# Side-chain replacements in a nanobody against a Rhizobiaceae DUF982 protein

A phenylalanine in a loop stands out as the only aromatic residue at this site on the target, a DUF982 domain-containing protein from Rhizobiaceae. The rest of the site is largely helical, mixing aliphatic side chains and methionines with charged residues.

Target sequence: MIDRRAELGLWIPRLETILISRGVLSDDGELVAQVGSRFPKDVEDALDGFIENPIELMGLLKICRDACDGRPLSPAVLMAAHLMTREVLQALEAAGAIDFKH

Starting nanobody (VHH) sequence: ELQLVESGGGLVQAGGSLTVSCAASGFTFSKSIMHWSRQAPGKERELVATILRSGDTNYADTVKGRFTISRDNAKNTLYLQMNSLKPEDTAMYYCARLSLFSIIFGYWGQGTQVTVSG

Computed backbone of the complex, before any changes:
Amino acid sequence: MIDRRAELGLWIPRLETILISRGVLSDDGELVAQVGSRFPKDVEDALDGFIENPIELMGLLKICRDACDGRPLSPAVLMAAHLMTREVLQALEAAGAIDFKH
Amino acid sequence: ELQLVESGGGLVQAGGSLTVSCAASGFTFSKSIMHWSRQAPGKERELVATILRSGDTNYADTVKGRFTISRDNAKNTLYLQMNSLKPEDTAMYYCARLSLFSIIFGYWGQGTQVTVSG
Repeated sequence: MIDRRAELGLWIPRLETILISRGVLSDDGELVAQVGSRFPKDVEDALDGFIENPIELMGLLKICRDACDGRPLSPAVLMAAHLMTREVLQALEAAGAIDFKH
Repeated sequence: ELQLVESGGGLVQAGGSLTVSCAASGFTFSKSIMHWSRQAPGKERELVATILRSGDTNYADTVKGRFTISRDNAKNTLYLQMNSLKPEDTAMYYCARLSLFSIIFGYWGQGTQVTVSG
């Protein structure tokens, strides 16, 4: 059996670190004011429409933080949040390995 | 006008196999994570299989090793191959695009009934 809450506990600090480094989140875990309704280009390109805007990303993070805090979530919501976070993390980590600075 | 139309359900004996399919329109299918969910009478909806944009798949423990999700991006069609069916697999099967809205608010199509007897 996959322990989705435990994996999220490992993944969320990594994801937050990446999002801070890419200028999406401030150190306190909130959206940087300059982001507004659109991601920075490198983040937008990496996500490729899977997460359409920063508001949707913050909704996902809220659910994931609830999961890490042991708050009740339906099994379907927990599975969806786990899979979506894995996809986001994989996309952002792969983009960090590829240099598109032109 | 997002549309998802499931088909291929039916009655099958325990141990048998069945493939259900889903025709999708109204969104960019190839850029979407797709999933199959099921709901039996009196039970909560269960997320049974997902397929990522990359083609990577994930399954609920209850169906792992027996079910295979696949997609044909040229035909905007999602498939679920179900093998070694059990009576507890009896449910209405729904396809959807994976999103917070689809999971939290329960947007799904009409579904296709799978009934496993015996």

All structures and binding outcomes here are computational predictions, not measured by experiment. Numbering runs sequentially along each chain and follows no antibody scheme.

At the start, binder I33 and R53 lie against that phenylalanine, target F50, while binder K31 pairs with target D48. CDR2 residues T50 and N58 meet target L83, and CDR3 residues L98, L100 and I103 cover a nonpolar surface that includes target V77, A80 and M84. Each step is compared with the parent, the best design up to that point.

## Step 1: S to D at position 54

Replacing S with D at position 54, in CDR2, leaves the ranking about the same. Neither side chain holds a lasting contact with the target. Nearby, binder D56 gains a salt bridge to target R86 without evident benefit, and the starting design remains the parent.

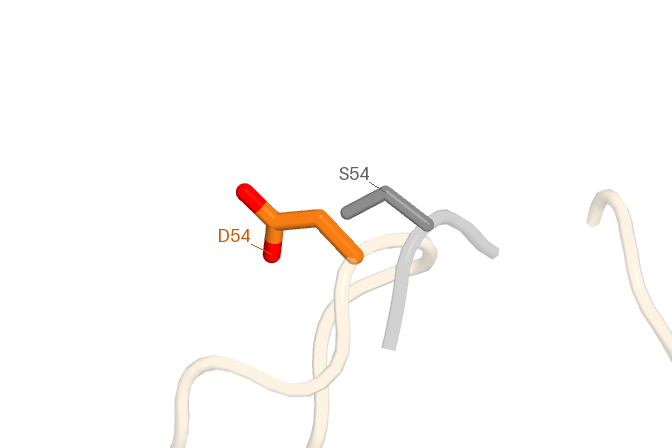
S to D at position 54, with the old side chain gray and the new one orange; target residues, blue in other close-ups, are too distant to draw. Each close-up shows one of several predicted models, with close polar atoms joined by dashes; the text counts only contacts that most of the models share.

## Step 2: I to L at position 104

With I to L at position 104, in CDR3, the modelled interaction is essentially unchanged. Isoleucine grazes target I63 and V77, whereas leucine settles against I63. Moving the branch point makes a closer nonpolar contact, but apparently too small a difference to matter here. The parent keeps I104.

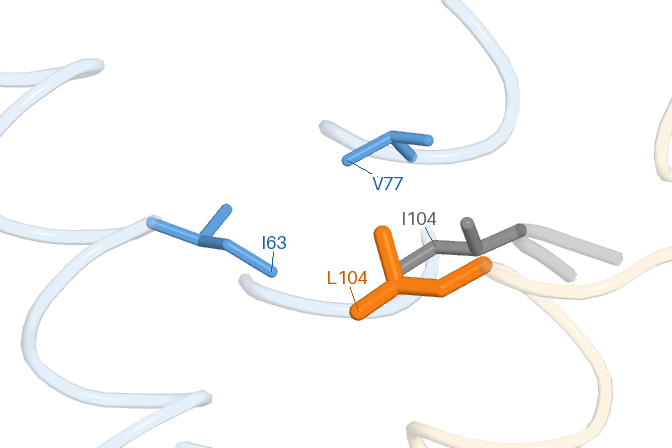
I to L at position 104, beside target I63 and V77.

## Step 3: I to V at position 33

The CDR1 replacement I to V at position 33 is predicted to improve binding. Both side chains rest against target F50 and E87, so the contacts do not explain the gain. Valine keeps the beta branch with one carbon fewer, and may fit more easily beside binder R53, which shares those partners. The V33 design becomes the parent.

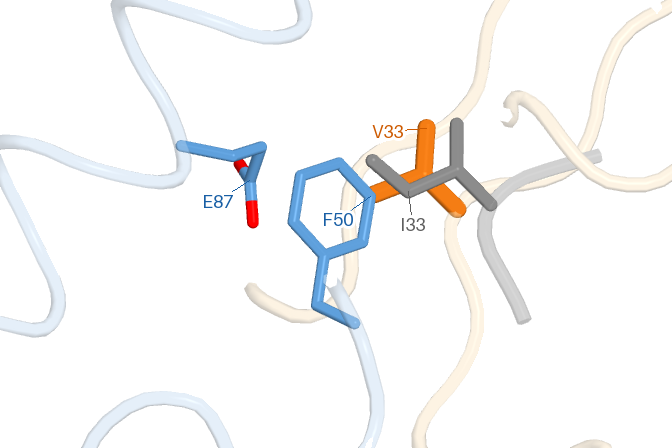
I to V at position 33, with target F50 and E87.

## Step 4: R to F at position 53

R to F at position 53, in CDR2, ranks far worse. In the parent, arginine hydrogen-bonds to the backbone of target L47, lies along F50 and forms a salt bridge with E87. The variant cannot be placed reliably on the target, so its contacts are unknown. A phenyl ring offers neither charge nor hydrogen-bond donors, a likely reason for the drop. R53 stays.

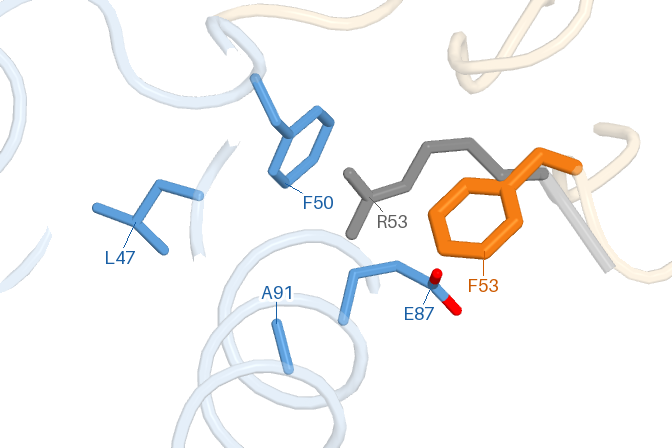
R to F at position 53, among target L47, F50, E87 and A91.

## Step 5: R to Y at position 53

The modelled interaction gets much weaker with R to Y at position 53. Again no dependable bound arrangement emerges. Tyrosine can donate a hydrogen bond, but a neutral, rigid ring seems a poor substitute for a flexible cation that reaches both the target L47 backbone and E87. The parent is unchanged.

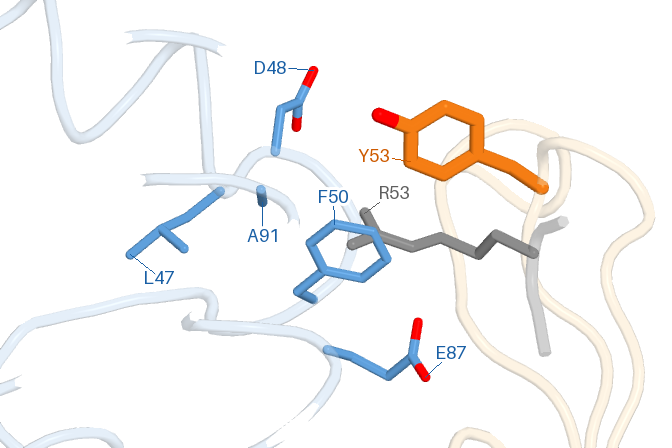
R to Y at position 53, near target L47, D48, F50 and E87.

## Step 6: L to Y at position 52 and I to L at position 104

Combining L to Y at position 52, in CDR2, with I to L at position 104 ranks far lower. In the parent, L52 only brushes target R86 and E87, as I104 does target I63. The variant's placement is too uncertain to read contacts from. Since L104 alone is neutral in step 2, suspicion falls on the bulkier tyrosine, though this step does not isolate it. Neither replacement is kept from this step.

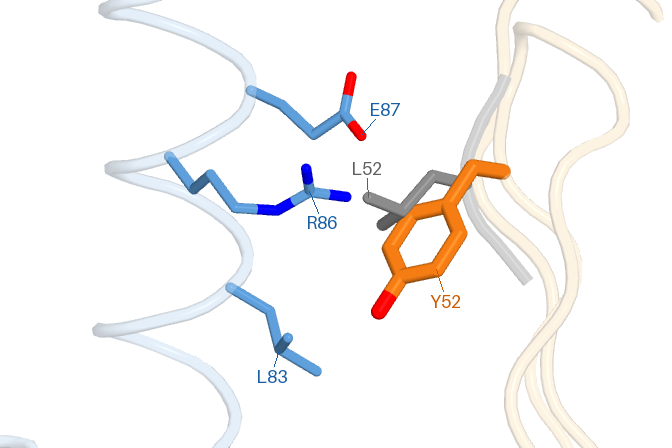
L to Y at position 52, facing target L83, R86 and E87.

## Step 7: V to T at position 33 and R to K at position 53

Together, V to T at position 33 and R to K at position 53 are predicted to impair binding. The more polar threonine only skims target F50 and leaves E87. Lysine pairs with target D48, giving up arginine's contacts with target L47, F50 and E87.

Elsewhere, binder K31, N58 and L98 lose their packing with target D48, L83 and A80, respectively, while binder L100 gains target M84 and I103 gains A76. Preserving rough shape and charge appears insufficient around F50, but the two effects cannot be separated. V33 and R53 remain.

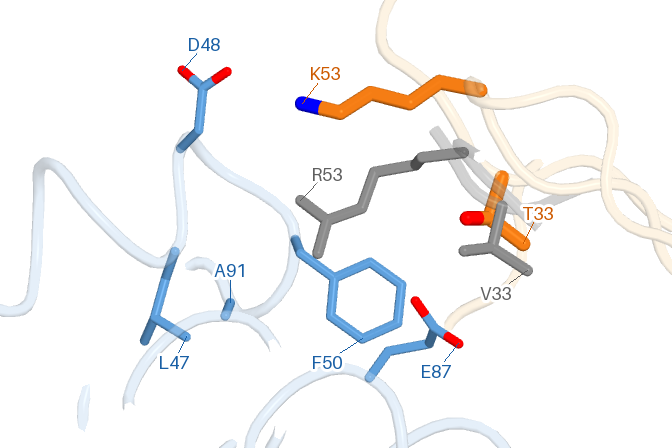
V to T at position 33 and R to K at position 53, with target L47, D48, F50 and E87.

## Step 8: S to D at position 54 and I to L at position 104

The design carrying S to D at position 54 and I to L at position 104 ranks higher. Where serine has no stable partner, aspartate forms a salt bridge with target R86, although it also approaches the like-charged E87. L104 turns a glancing contact with target I63 into close packing. Binder L52 and D56 also engage target R86, by packing and a salt bridge respectively, and binder N58 reaches target M79.

Each replacement alone is neutral in the starting design. Small gains may add up, or the presence of V33 may matter, so neither earns the credit alone. Both enter the new parent.

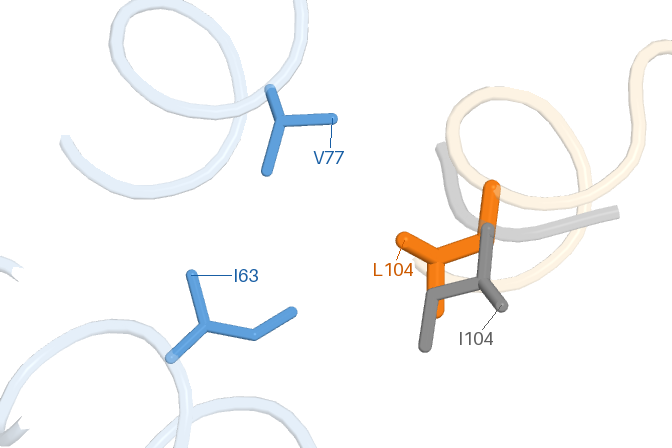
I to L at position 104, shown with target I63 and V77.

## Step 9: N to D at position 58

The modelled interaction gets stronger with N to D at position 58, in CDR2. Asparagine hydrogen-bonds to target R4 and leans on M79 and L83. Aspartate keeps L83, loses M79 and forms a salt bridge with R4. As the side chains are nearly the same size, the complementary charge is the likely benefit. D58 is carried forward.

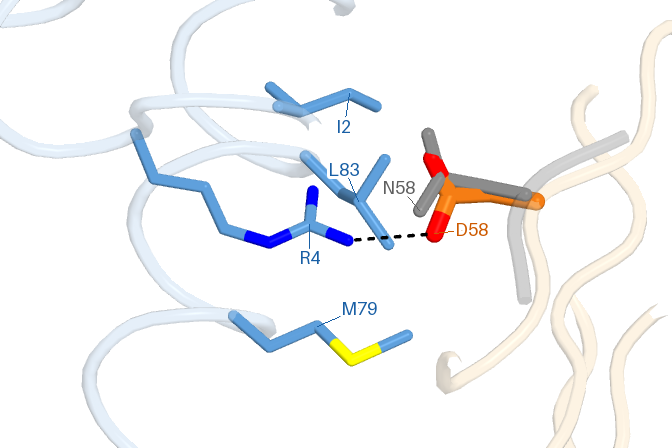
N to D at position 58, surrounded by target I2, R4, M79 and L83.

## Step 10: D to G at position 58

D to G at position 58 is predicted to impair binding severely. Glycine retains neither the salt bridge to target R4 nor the contact with L83, and binder framework residue L47 parts from target A76. Binder D54 no longer sits close to target E87, but any relief is evidently outweighed. Added backbone flexibility may compound the loss of the side chain. The parent keeps D58.

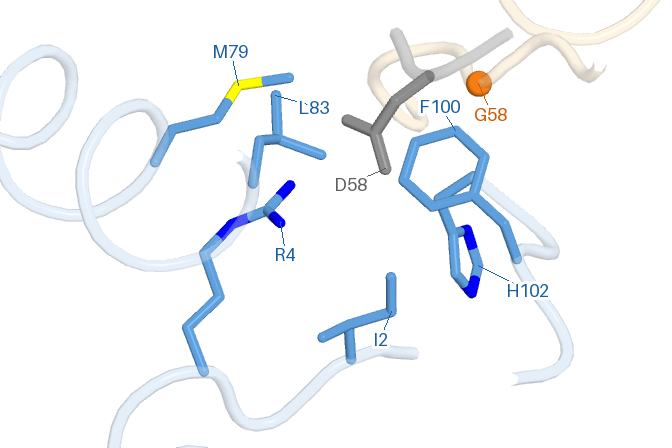
D to G at position 58, with target residues including I2, R4, M79 and L83.

## Step 11: L to F at position 100

In CDR3, L to F at position 100 ranks worse. The parent's leucine now lies against target E56 and G59, with a backbone hydrogen bond to E56. Phenylalanine keeps these and adds target L60 and I63. Binder R53 also gains a hydrogen bond to the target E87 backbone, and binder I103 meets target M84.

These added contacts do not account for the decline; the ring may simply fit this helical surface less comfortably. L100 is retained.

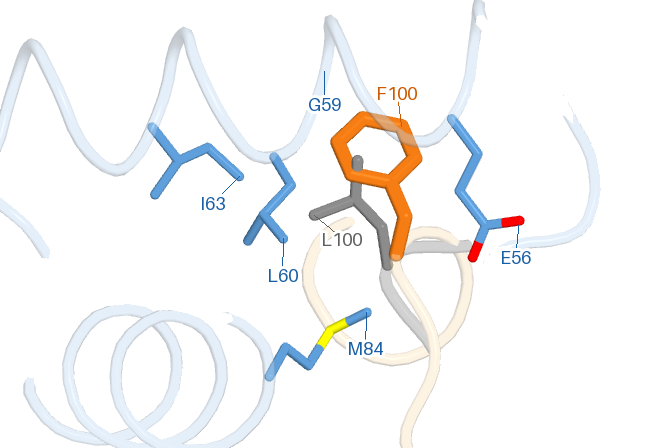
L to F at position 100, against target E56, G59, L60, I63 and M84.

## Step 12: L to H at position 52

L to H at position 52 weakens the modelled interaction. Leucine in this parent rests across target L83, R86 and E87. Histidine stays against L83 and R86 and hydrogen-bonds to R86 and E87, while binder L98 gains target L83 and I103 gains M84. The new hydrogen bonds may not repay the cost of taking a polar ring out of water. Leucine stays.

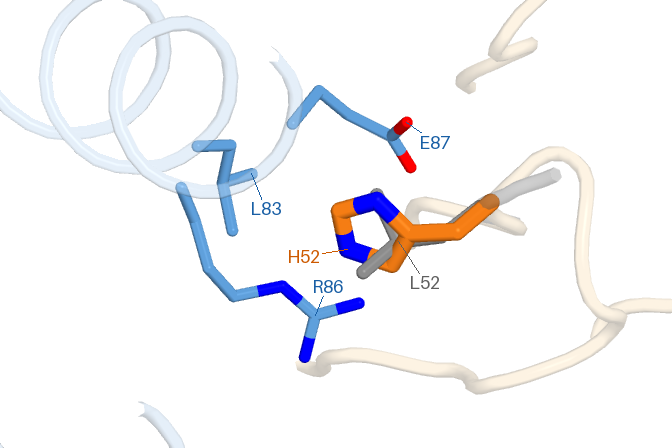
L to H at position 52, alongside target L83, R86 and E87.

## Step 13: T to W at position 50

The design ranks lower with T to W at position 50, in CDR2. Threonine contacts target L83, and tryptophan extends that coverage to M79, while binder L98 also reaches L83. However, target R86 loses its packing with binder L52 and its salt bridge with D56, and binder D54 moves away from target E87. This suggests that the large indole displaces CDR2 from the helix. The replacement is dropped.

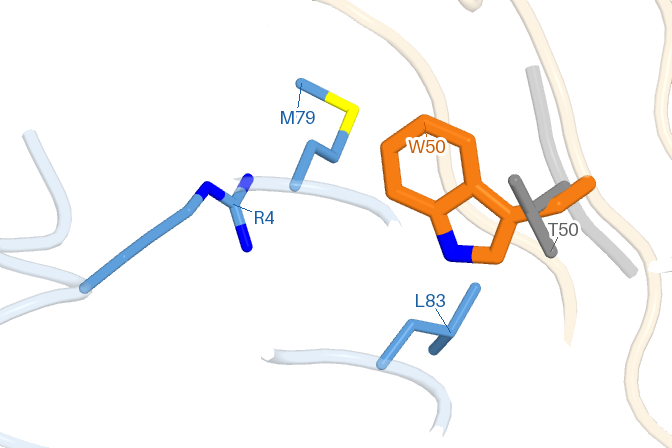
T to W at position 50, near target R4, M79 and L83.

## Step 14: S to H at position 99

S to H at position 99, in CDR3, makes little difference to predicted binding. Serine lightly touches target E56 and M84, whereas histidine sits firmly against E56. Neighbouring binder L100 lets go of target E56 and G59, hydrogen bond included, and meets M84. Binder L98 and I103 gain target L83 and A76, respectively. The gains and losses appear to cancel, and the parent keeps S99.

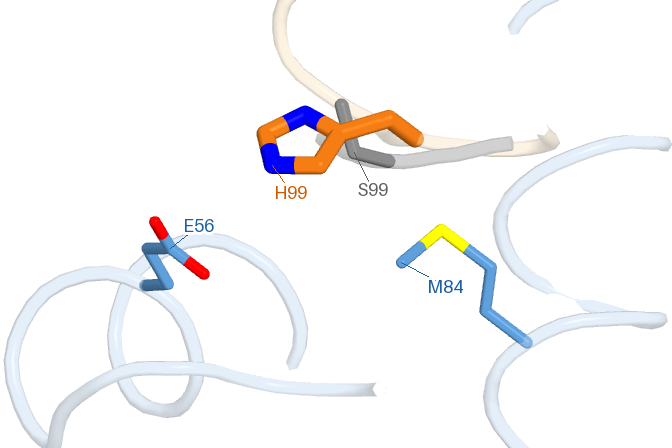
S to H at position 99, with target E56 and M84.

## Step 15: L to W at position 100

Binding is predicted to suffer from L to W at position 100. Tryptophan keeps leucine's packing with target E56 and G59 and adds L60 and I63, but loses the backbone hydrogen bond to E56. Binder L98 gains target L83, and I103 gains M84. Phenylalanine preserves that hydrogen bond and also ranks worse, so aromatic bulk seems the more consistent explanation. The parent stands.

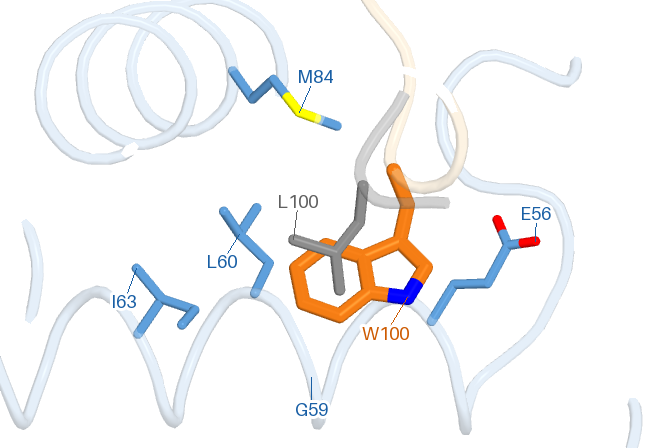
L to W at position 100, beside target E56, G59, L60, I63 and M84.

## Step 16: D to R at position 58

The charge reversal D to R at position 58 ranks worse. Arginine still contacts target L83, but loses the salt bridge to R4 and brings positive charge near target R86, which parts from binder L52 and D56. Charge mismatch is the probable cause. The surviving L83 contact may be why the penalty is smaller than with glycine. D58 remains.

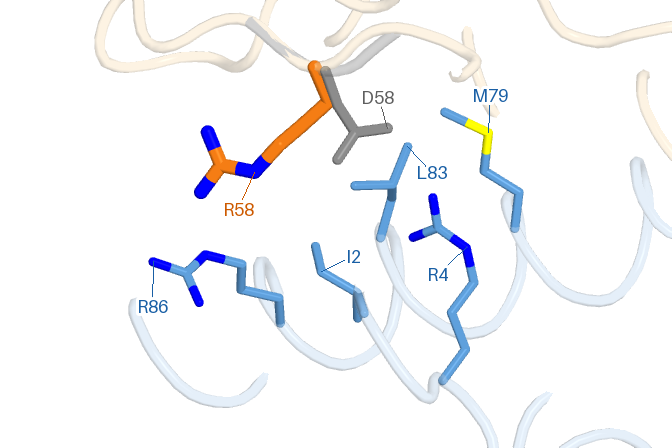
D to R at position 58, among target I2, R4, M79, L83 and R86.

## The design with V33, D54, D58 and L104

The best design is the parent established in step 9. It carries I to V at position 33, S to D at position 54, N to D at position 58 and I to L at position 104. It ranks far better than the start, with moderate confidence in its predicted interface.

Final sequence: ELQLVESGGGLVQAGGSLTVSCAASGFTFSKSVMHWSRQAPGKERELVATILRDGDTDYADTVKGRFTISRDNAKNTLYLQMNSLKPEDTAMYYCARLSLFSILFGYWGQGTQVTVSG

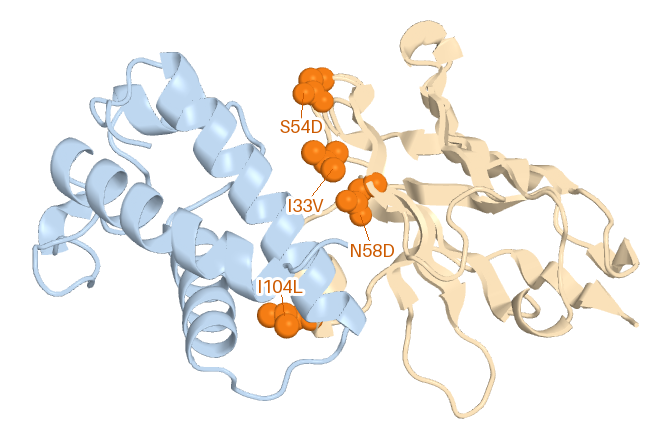
The whole final complex, with the target pale blue, the binder pale orange and side chains that differ from the start as orange spheres.

## What the predictions favor against this target

Around target F50, the predictions favor a compact valine at binder position 33 and arginine at 53, linking the target L47 backbone to E87. Aromatic replacements at 53 are among the most damaging. Binder K31 and R97 pair with target D48 and E52, respectively, though neither position is varied.

Facing target R4 and R86, the models prefer an acidic CDR2. Aspartate at 58 has the clearest support, with glycine and arginine both disfavored. Binder D56 supplies the final salt bridge to R86. Binder D54 is less certain: it ranks higher only together with L104, and ends up near target E87 without a salt bridge of its own.

The helical surface is best served in these models by moderate, mostly aliphatic side chains. Binder T50 and L52 cover target L83; binder L47, L98 and I103 gather around target A80; and binder L100 and L104 meet target G59 and I63. The predictions argue against rings at positions 50, 52 and 100, even where they add contacts.